Recognition of a BrnT family toxin by an antibody Fv

An arginine one residue from the C-terminus of a BrnT family toxin from Alphaproteobacteria lay where both chains of a designed antibody Fv met this target. It belonged to a charged helix, beside which the site continued across a patch of aromatic side chains to a helix near the N-terminus.

Target sequence: MTESLTHLFAGISEFGWNPPKRESNLIDHKIDFAHVRQIFDGYIFVRRSDRHGEIRYQIFGYLEGREVAVACTIRGTFCHIISARRARKDERRKYYDRL

Starting Fv: VH: EVQLVESGGGLVQPGGSLRLSCAASGFTFSNFKMNWVRQAPGKGLEWVGEIRSKPLGYTTHYAESVKGRFTISRDDSKNSLYLQMNSLKTEDTAVYYCARLKHPAIIRGKIYYESDPWGQGTTVTVSS VL: DIVMTQTPLSLSVTPGQPASISCKSSQSLVEDFGTTTLNWVLQKPGQSPQRLIYEVSNRISGVPDRFSGSGSGTDFTLKISRVEAEDVGVYYCMQNRKLITFGQGTKLEIK

Modelled complex:
Amino acid sequence: MTESLTHLFAGISEFGWNPPKRESNLIDHKIDFAHVRQIFDGYIFVRRSDRHGEIRYQIFGYLEGREVAVACTIRGTFCHIISARRARKDERRKYYDRL
Amino acid sequence: EVQLVESGGGLVQPGGSLRLSCAASGFTFSNFKMNWVRQAPGKGLEWVGEIRSKPLGYTTHYAESVKGRFTISRDDSKNSLYLQMNSLKTEDTAVYYCARLKHPAIIRGKIYYESDPWGQGTTVTVSS
Amino acid sequence: DIVMTQTPLSLSVTPGQPASISCKSSQSLVEDFGTTTLNWVLQKPGQSPQRLIYEVSNRISGVPDRFSGSGSGTDFTLKISRVEAEDVGVYYCMQNRKLITFGQGTKLEIK
Repeated sequence: MTESLTHLFAGISEFGWNPPKRESNLIDHKIDFAHVRQIFDGYIFVRRSDRHGEIRYQIFGYLEGREVAVACTIRGTFCHIISARRARKDERRKYYDRL
Repeated sequence: EVQLVESGGGLVQPGGSLRLSCAASGFTFSNFKMNWVRQAPGKGLEWVGEIRSKPLGYTTHYAESVKGRFTISRDDSKNSLYLQMNSLKTEDTAVYYCARLKHPAIIRGKIYYESDPWGQGTTVTVSS
Repeated sequence: DIVMTQTPLSLSVTPGQPASISCKSSQSLVEDFGTTTLNWVLQKPGQSPQRLIYEVSNRISGVPDRFSGSGSGTDFTLKISRVEAEDVGVYYCMQNRKLITFGQGTKLEIK
């Protein structure tokens, strides 16, 4: 759009998720959605990742000793977390190259 | 605030060697790729090379014009970047800048898009 | 390597008039993750270079809003809506998608 993705994410103040997805994500990936906001304490980069006409984003950041990839949607200052996983090797490389 | 200070420039004869240093402060140096950029008198900016961060194995890449003659290294414990220049040619005469040249990022919910300043440069003159 | 080509290489502008600088890349500057890594850098006389614009169109903090960037893919433009004396210097486009490369520079002068 007219602003960079960095500007879009600078305004995020609230996080939410589907509770069953939080539980399955914790089991499957060992990442708790409730802790994801901590990635904003460090460096992140984001990309657009649309699906089925819905604007979605991936956030790459550092969480509890791990590089993670977070899928989300944004509505105003609200970030709805869809999934969170360990970043793949190529994504981790990109994360550090982006620094 | 981010600061980069180059040093080690001087006059050297063709075929000689010189080692440049860059002292970094105001950021976590070990997290970032670092670059050398040069500018010959009256000319434009030319990228010289890069050295990647520790997670990327400190790998280096060079412009073709300097490959095999220049070596970039870093010492993260001293927040320092180095450029070893060997087999110098008159074409290497330039002001040499160190620069981070990072992408914008979000830190603590704020946009981290400061100018990401360059150093003041150090002058290398290769002349008979 | 990605070649960056600027036009014009020199520009002389009456104060208060607009200026426009073109930059074309030999390859797309859109990354795998969808951002476009095109930057504009200004080197004022006697000074080190400084970034003005990142990701095509985003001004660095403190850069006046008379500076605007636009473009996509391989074709980019920097515009100054009203040139002021403090704007003199050499403007470079710089790509950071692959190994960094610069355009040749555009020298902006006041006439």

Residues were numbered sequentially along each chain, without an antibody numbering scheme. Each step was compared with the baseline, the best design up to that point. All structures and binding effects were computed estimates that only experiments could confirm.

The first step was heavy-chain R52Y in CDR-H2, where the arginine formed a salt bridge with target D97. Modelled in complex with the target, the variant was seemingly a weaker binder, and it was set aside. It could not be placed reliably on the target, so loss of the charge pair was a likely but unproven cause.

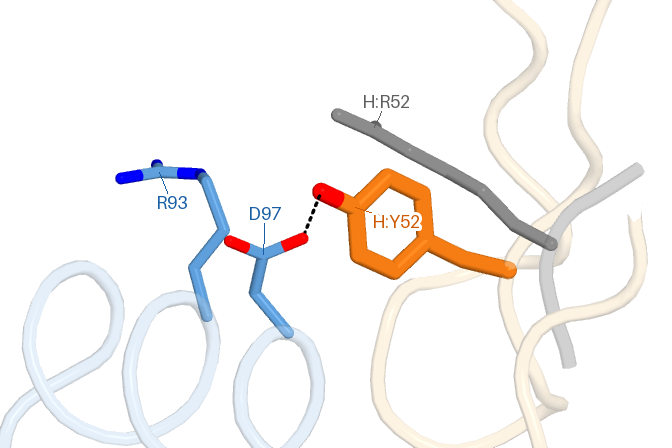
Heavy-chain R52Y near target R93 and D97, with the old side chain in gray, the new one in orange and target residues in blue. These views use one predicted model apiece and draw its polar contacts as dashes; the text counts only contacts that most of the models share.

Heavy-chain N31Y changed a CDR-H1 asparagine that only grazed target L99. With this edit, predicted affinity stayed put, and so did the baseline. The tyrosine also just brushed L99, suggesting that its ring found little surface to cover. Elsewhere, heavy-chain L56 stopped packing against target D97, and light-chain Y54 lost its hydrogen bond to target H7.

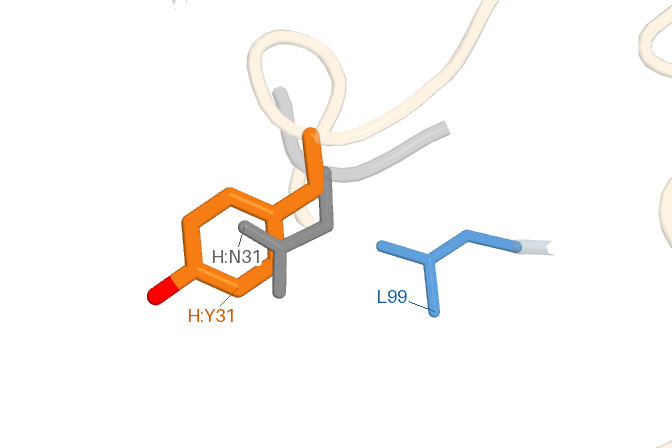
Heavy-chain N31Y beside target L99.

In CDR-H3, heavy-chain I111F replaced an isoleucine that rested against target T6, H7 and A10. What the edit did, basically, was leave computed binding as it was, and it was not kept. The phenylalanine retained T6 and H7 but not A10. Heavy-chain A105 gained contact with target F45 while the light-chain Y54 hydrogen bond disappeared, so small gains and losses may have cancelled.

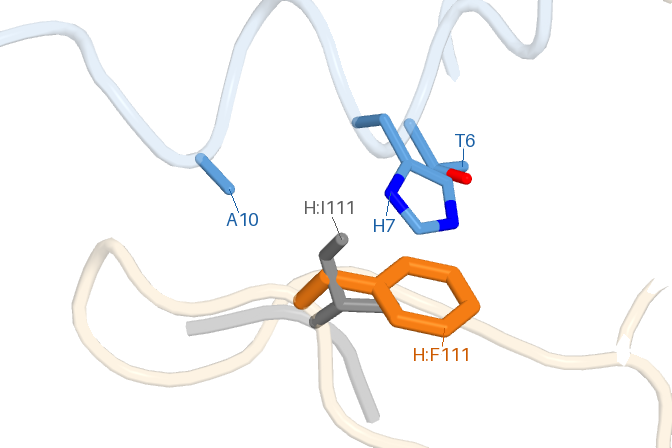
Heavy-chain I111F with target T6, H7 and A10.

Heavy-chain F32L removed a CDR-H1 ring that lay against target Y43 and L99. Put simply, the Fv was expected to stick just as before, and the baseline stood. Leucine kept only the L99 contact, which implied that a smaller nonpolar side chain could serve without reaching Y43.

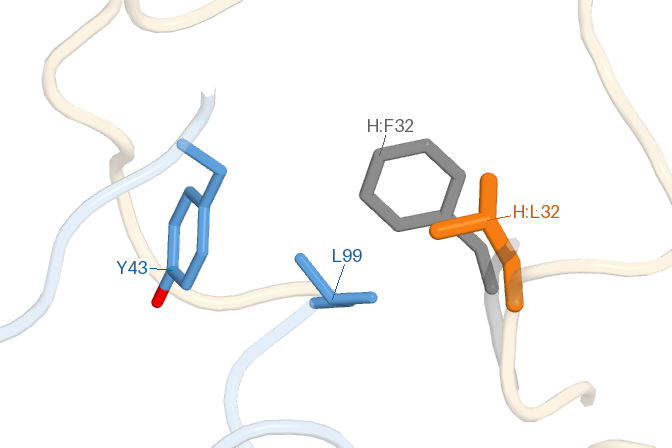
Heavy-chain F32L with target Y43 and L99.

The next step, heavy-chain I111Y, returned to the isoleucine on target T6, H7 and A10. The modelled variant seemed no different as a binder, and isoleucine stayed. Tyrosine packed against T6 alone, and light-chain Y54 again lost its bond to target H7. Together with the phenylalanine result, this suggested that the precise fit against the N-terminal helix mattered little.

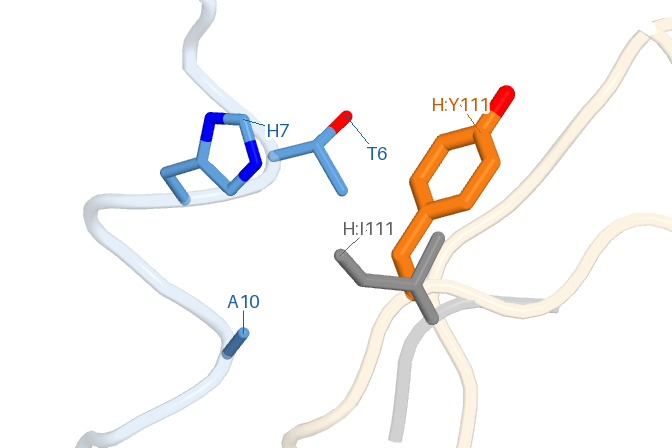
Heavy-chain I111Y with target T6, H7 and A10.

Light-chain N58D put an acid in CDR-L2, where the asparagine skimmed target S4 and H7. Affinity was predicted to hold steady, and the edit was not carried forward. The aspartate made only glancing contact with H7, probably too peripheral for its charge to count. Once more the light-chain Y54 hydrogen bond vanished at no evident cost.

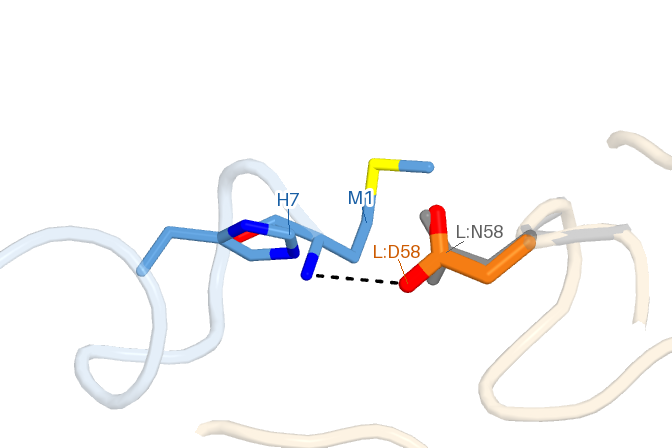
Light-chain N58D near target M1 and H7, with the old binder laid onto the new pose.

Light-chain F33G stripped CDR-L1 of a ring nestled among target F45, R47, F60 and K94. Its computed effect was essentially to leave binding unchanged, and the baseline kept its phenylalanine. The glycine made a backbone-to-backbone hydrogen bond with target R48, while heavy-chain L56 slipped off target D97. The new bond may have offset the lost packing, although the contacts did not fully explain how so large a side chain could be spared.

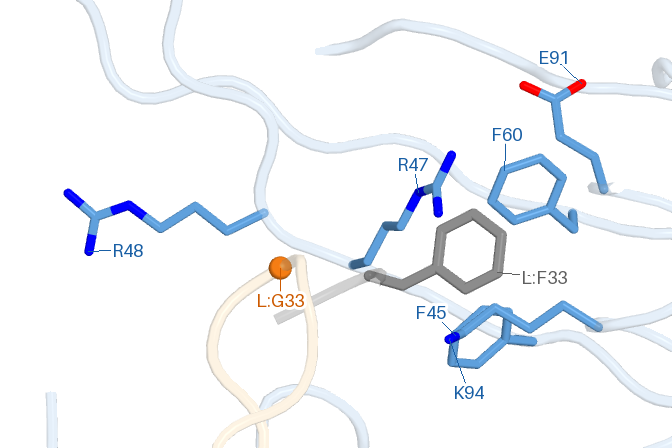
Light-chain F33G among target F45, R47, R48, F60, E91 and K94.

Heavy-chain F32D exchanged the ring on target Y43 and L99 for a short acid. In plain terms, the Fv was predicted to stick less tightly, and the edit was dropped. No dependable model of the complex emerged. Since leucine had been tolerated here, the likely problem was placing a charge, which prefers water, against a nonpolar surface.

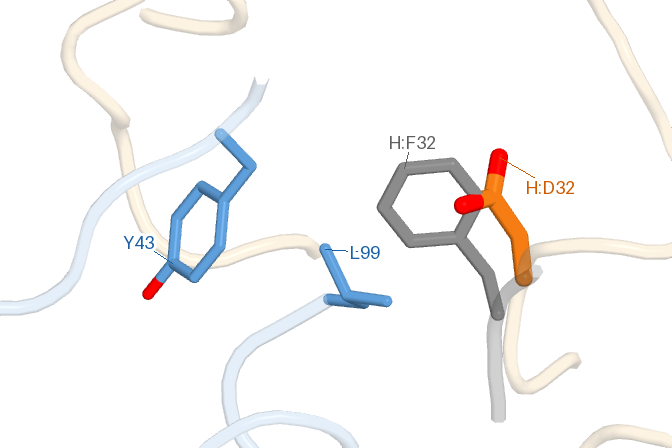
Heavy-chain F32D with target Y43 and L99.

Heavy-chain H103P altered a CDR-H3 histidine that leaned on target R98. Modelled with the target, this variant appeared to be a stronger binder, and it became the baseline. Proline packed against target Y43, F45 and L99 as well as R98. Nearby, heavy-chain K102 met target Y43, and heavy-chain I106 gained packing with target F40 and a backbone hydrogen bond with target G42. In exchange, I106 left target F9, heavy-chain I107 left target Y43, and the light-chain Y54 bond was lost. The compact ring probably fitted the aromatic patch while restraining the loop in a favorable shape.

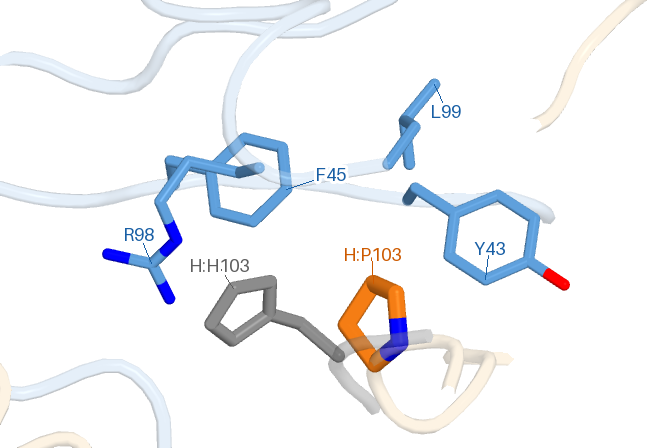
Heavy-chain H103P with target Y43, F45, R98 and L99, the old binder laid onto the new pose.

On that baseline, heavy-chain G57D added a side chain at a CDR-H2 position that had no consistent contact with the target. With the edit, predicted affinity increased, and it too was carried forward. The aspartate formed a salt bridge with target R93, and heavy-chain R52 gained a hydrogen bond to the backbone of target D97, although heavy-chain I111 lost target A10. The likely benefit was complementary charge, with CDR-H2 now offering an acid to the helix's arginine and an arginine to its acid.

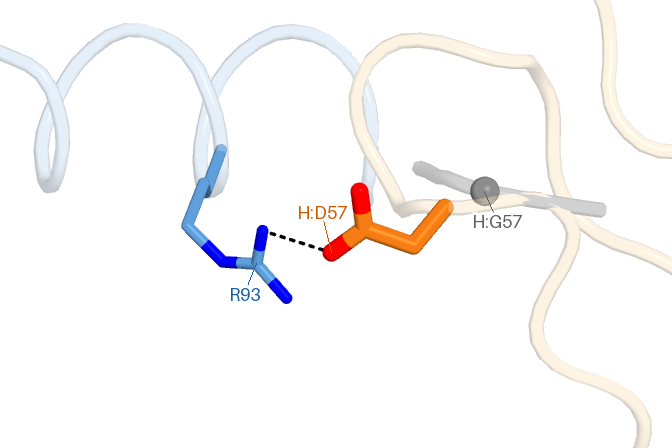
Heavy-chain G57D beside target R93.

Heavy-chain N31I revisited the CDR-H1 asparagine, which now lightly touched target Y96 and L99. What this edit did was boost computed binding, and it joined the baseline. Isoleucine touched the same residues just as lightly, and heavy-chain I111 regained target A10. These contacts did not clearly explain the gain. Nonpolar bulk alone was a doubtful reason, since tyrosine had made no difference here, albeit on an earlier baseline.

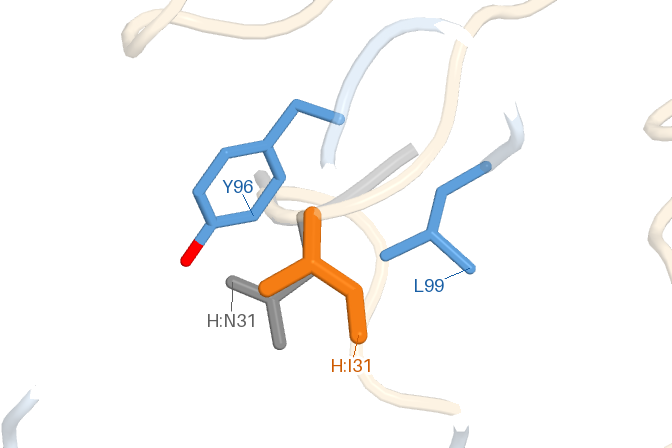
Heavy-chain N31I near target Y96 and L99.

Heavy-chain L56D replaced a CDR-H2 leucine that lay across target R93, Y96 and D97. Put simply, the Fv was expected to hold the target less tightly, and leucine was retained. The aspartate packed against R93 alone and brought its negative charge close to D97. Repulsion and lost nonpolar contact probably outweighed the new contacts of heavy-chain K33, which bonded to the backbone of target D97 and packed against target L99.

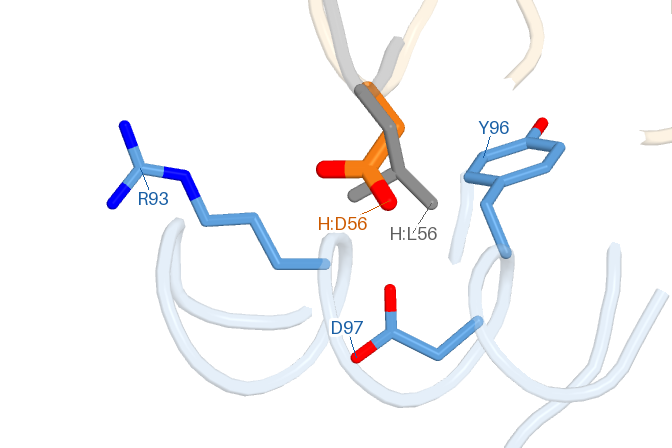
Heavy-chain L56D with target R93, Y96 and D97.

Light-chain S57R changed a CDR-L2 serine that made no lasting contact with the target. In the modelled complex the variant seemed neither stronger nor weaker, and the baseline was unchanged. The arginine scarcely reached target M1 and presumably remained mostly in solvent.

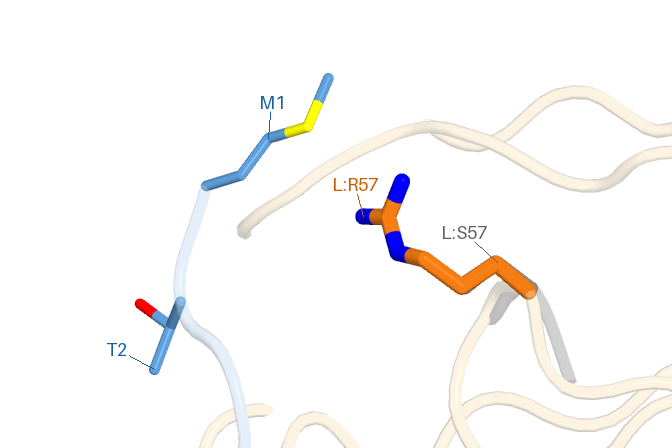
Light-chain S57R near target M1 and T2.

Heavy-chain P103R replaced the proline seated among target Y43, F45, R98 and L99. With this edit, predicted affinity fell sharply, and proline stayed. The arginine packed only against R98, setting like charges side by side. Heavy-chain K33 lost a backbone hydrogen bond to target L99, and heavy-chain K102 and I106 left target Y43 and F40, respectively. New packing of heavy-chain I31 against target Y43 and L99 did not compensate. Repulsion probably compounded the loss of proline's fit and rigidity.

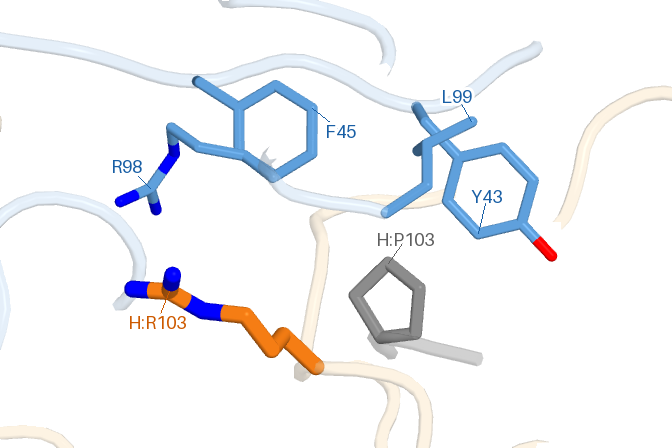
Heavy-chain P103R with target Y43, F45, R98 and L99.

Heavy-chain S53K lengthened a CDR-H2 side chain that just brushed target Y96. Its effect was to reduce predicted binding greatly, and it was not adopted. The bound arrangement was too uncertain for contacts to be assigned. A long, charged lysine may have crowded the site or disturbed the loop where a small serine had fitted.

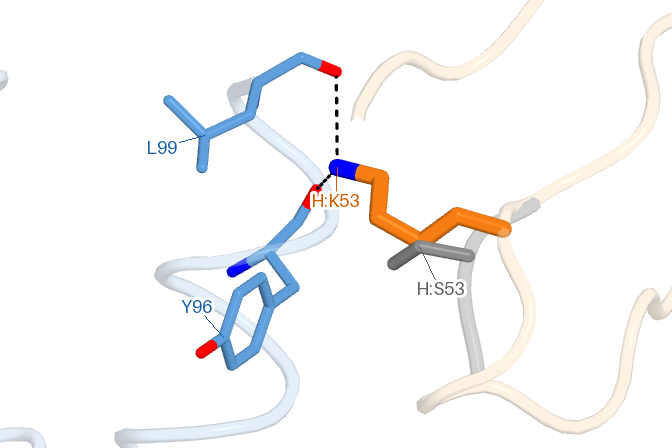
Heavy-chain S53K near target Y96 and L99.

The best design overall carried heavy-chain N31I, G57D and H103P. It was predicted to bind far better than the starting Fv, and its interface was modelled with confidence.

Final Fv: VH: EVQLVESGGGLVQPGGSLRLSCAASGFTFSIFKMNWVRQAPGKGLEWVGEIRSKPLDYTTHYAESVKGRFTISRDDSKNSLYLQMNSLKTEDTAVYYCARLKPPAIIRGKIYYESDPWGQGTTVTVSS VL: DIVMTQTPLSLSVTPGQPASISCKSSQSLVEDFGTTTLNWVLQKPGQSPQRLIYEVSNRISGVPDRFSGSGSGTDFTLKISRVEAEDVGVYYCMQNRKLITFGQGTKLEIK

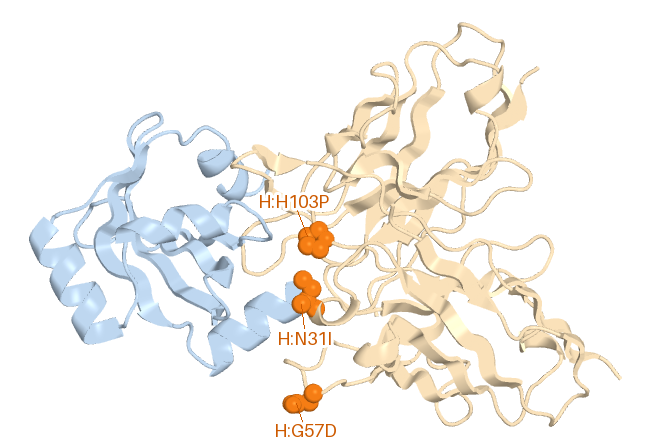
The whole final complex, with the target in pale blue, the binder in pale orange and the side chains that differ from the start as orange spheres.

Against this target, the predictions favored a compact, rigid proline at heavy-chain position 103, against target Y43, F45, R98 and L99, with the CDR-H3 backbone bonded to target F40 through G42. Along the C-terminal helix they favored matched charges around a nonpolar residue: heavy-chain R52 facing target D97, heavy-chain D57 facing target R93, and heavy-chain L56 lying across the helix. In CDR-H1 they preferred isoleucine at heavy-chain position 31, for unclear reasons, and accepted phenylalanine or leucine at 32. Light-chain E31 and E55 paired with target R98 in the final model, although neither was tested by an edit.

The edits at heavy-chain position 111 and light-chain positions 33, 57 and 58 made little predicted difference. What the predictions disfavored, all on the heavy chain, was tyrosine in place of arginine at 52, an acid at the nonpolar contacts of 32 or 56, and above all a long, positively charged side chain at 53 or 103.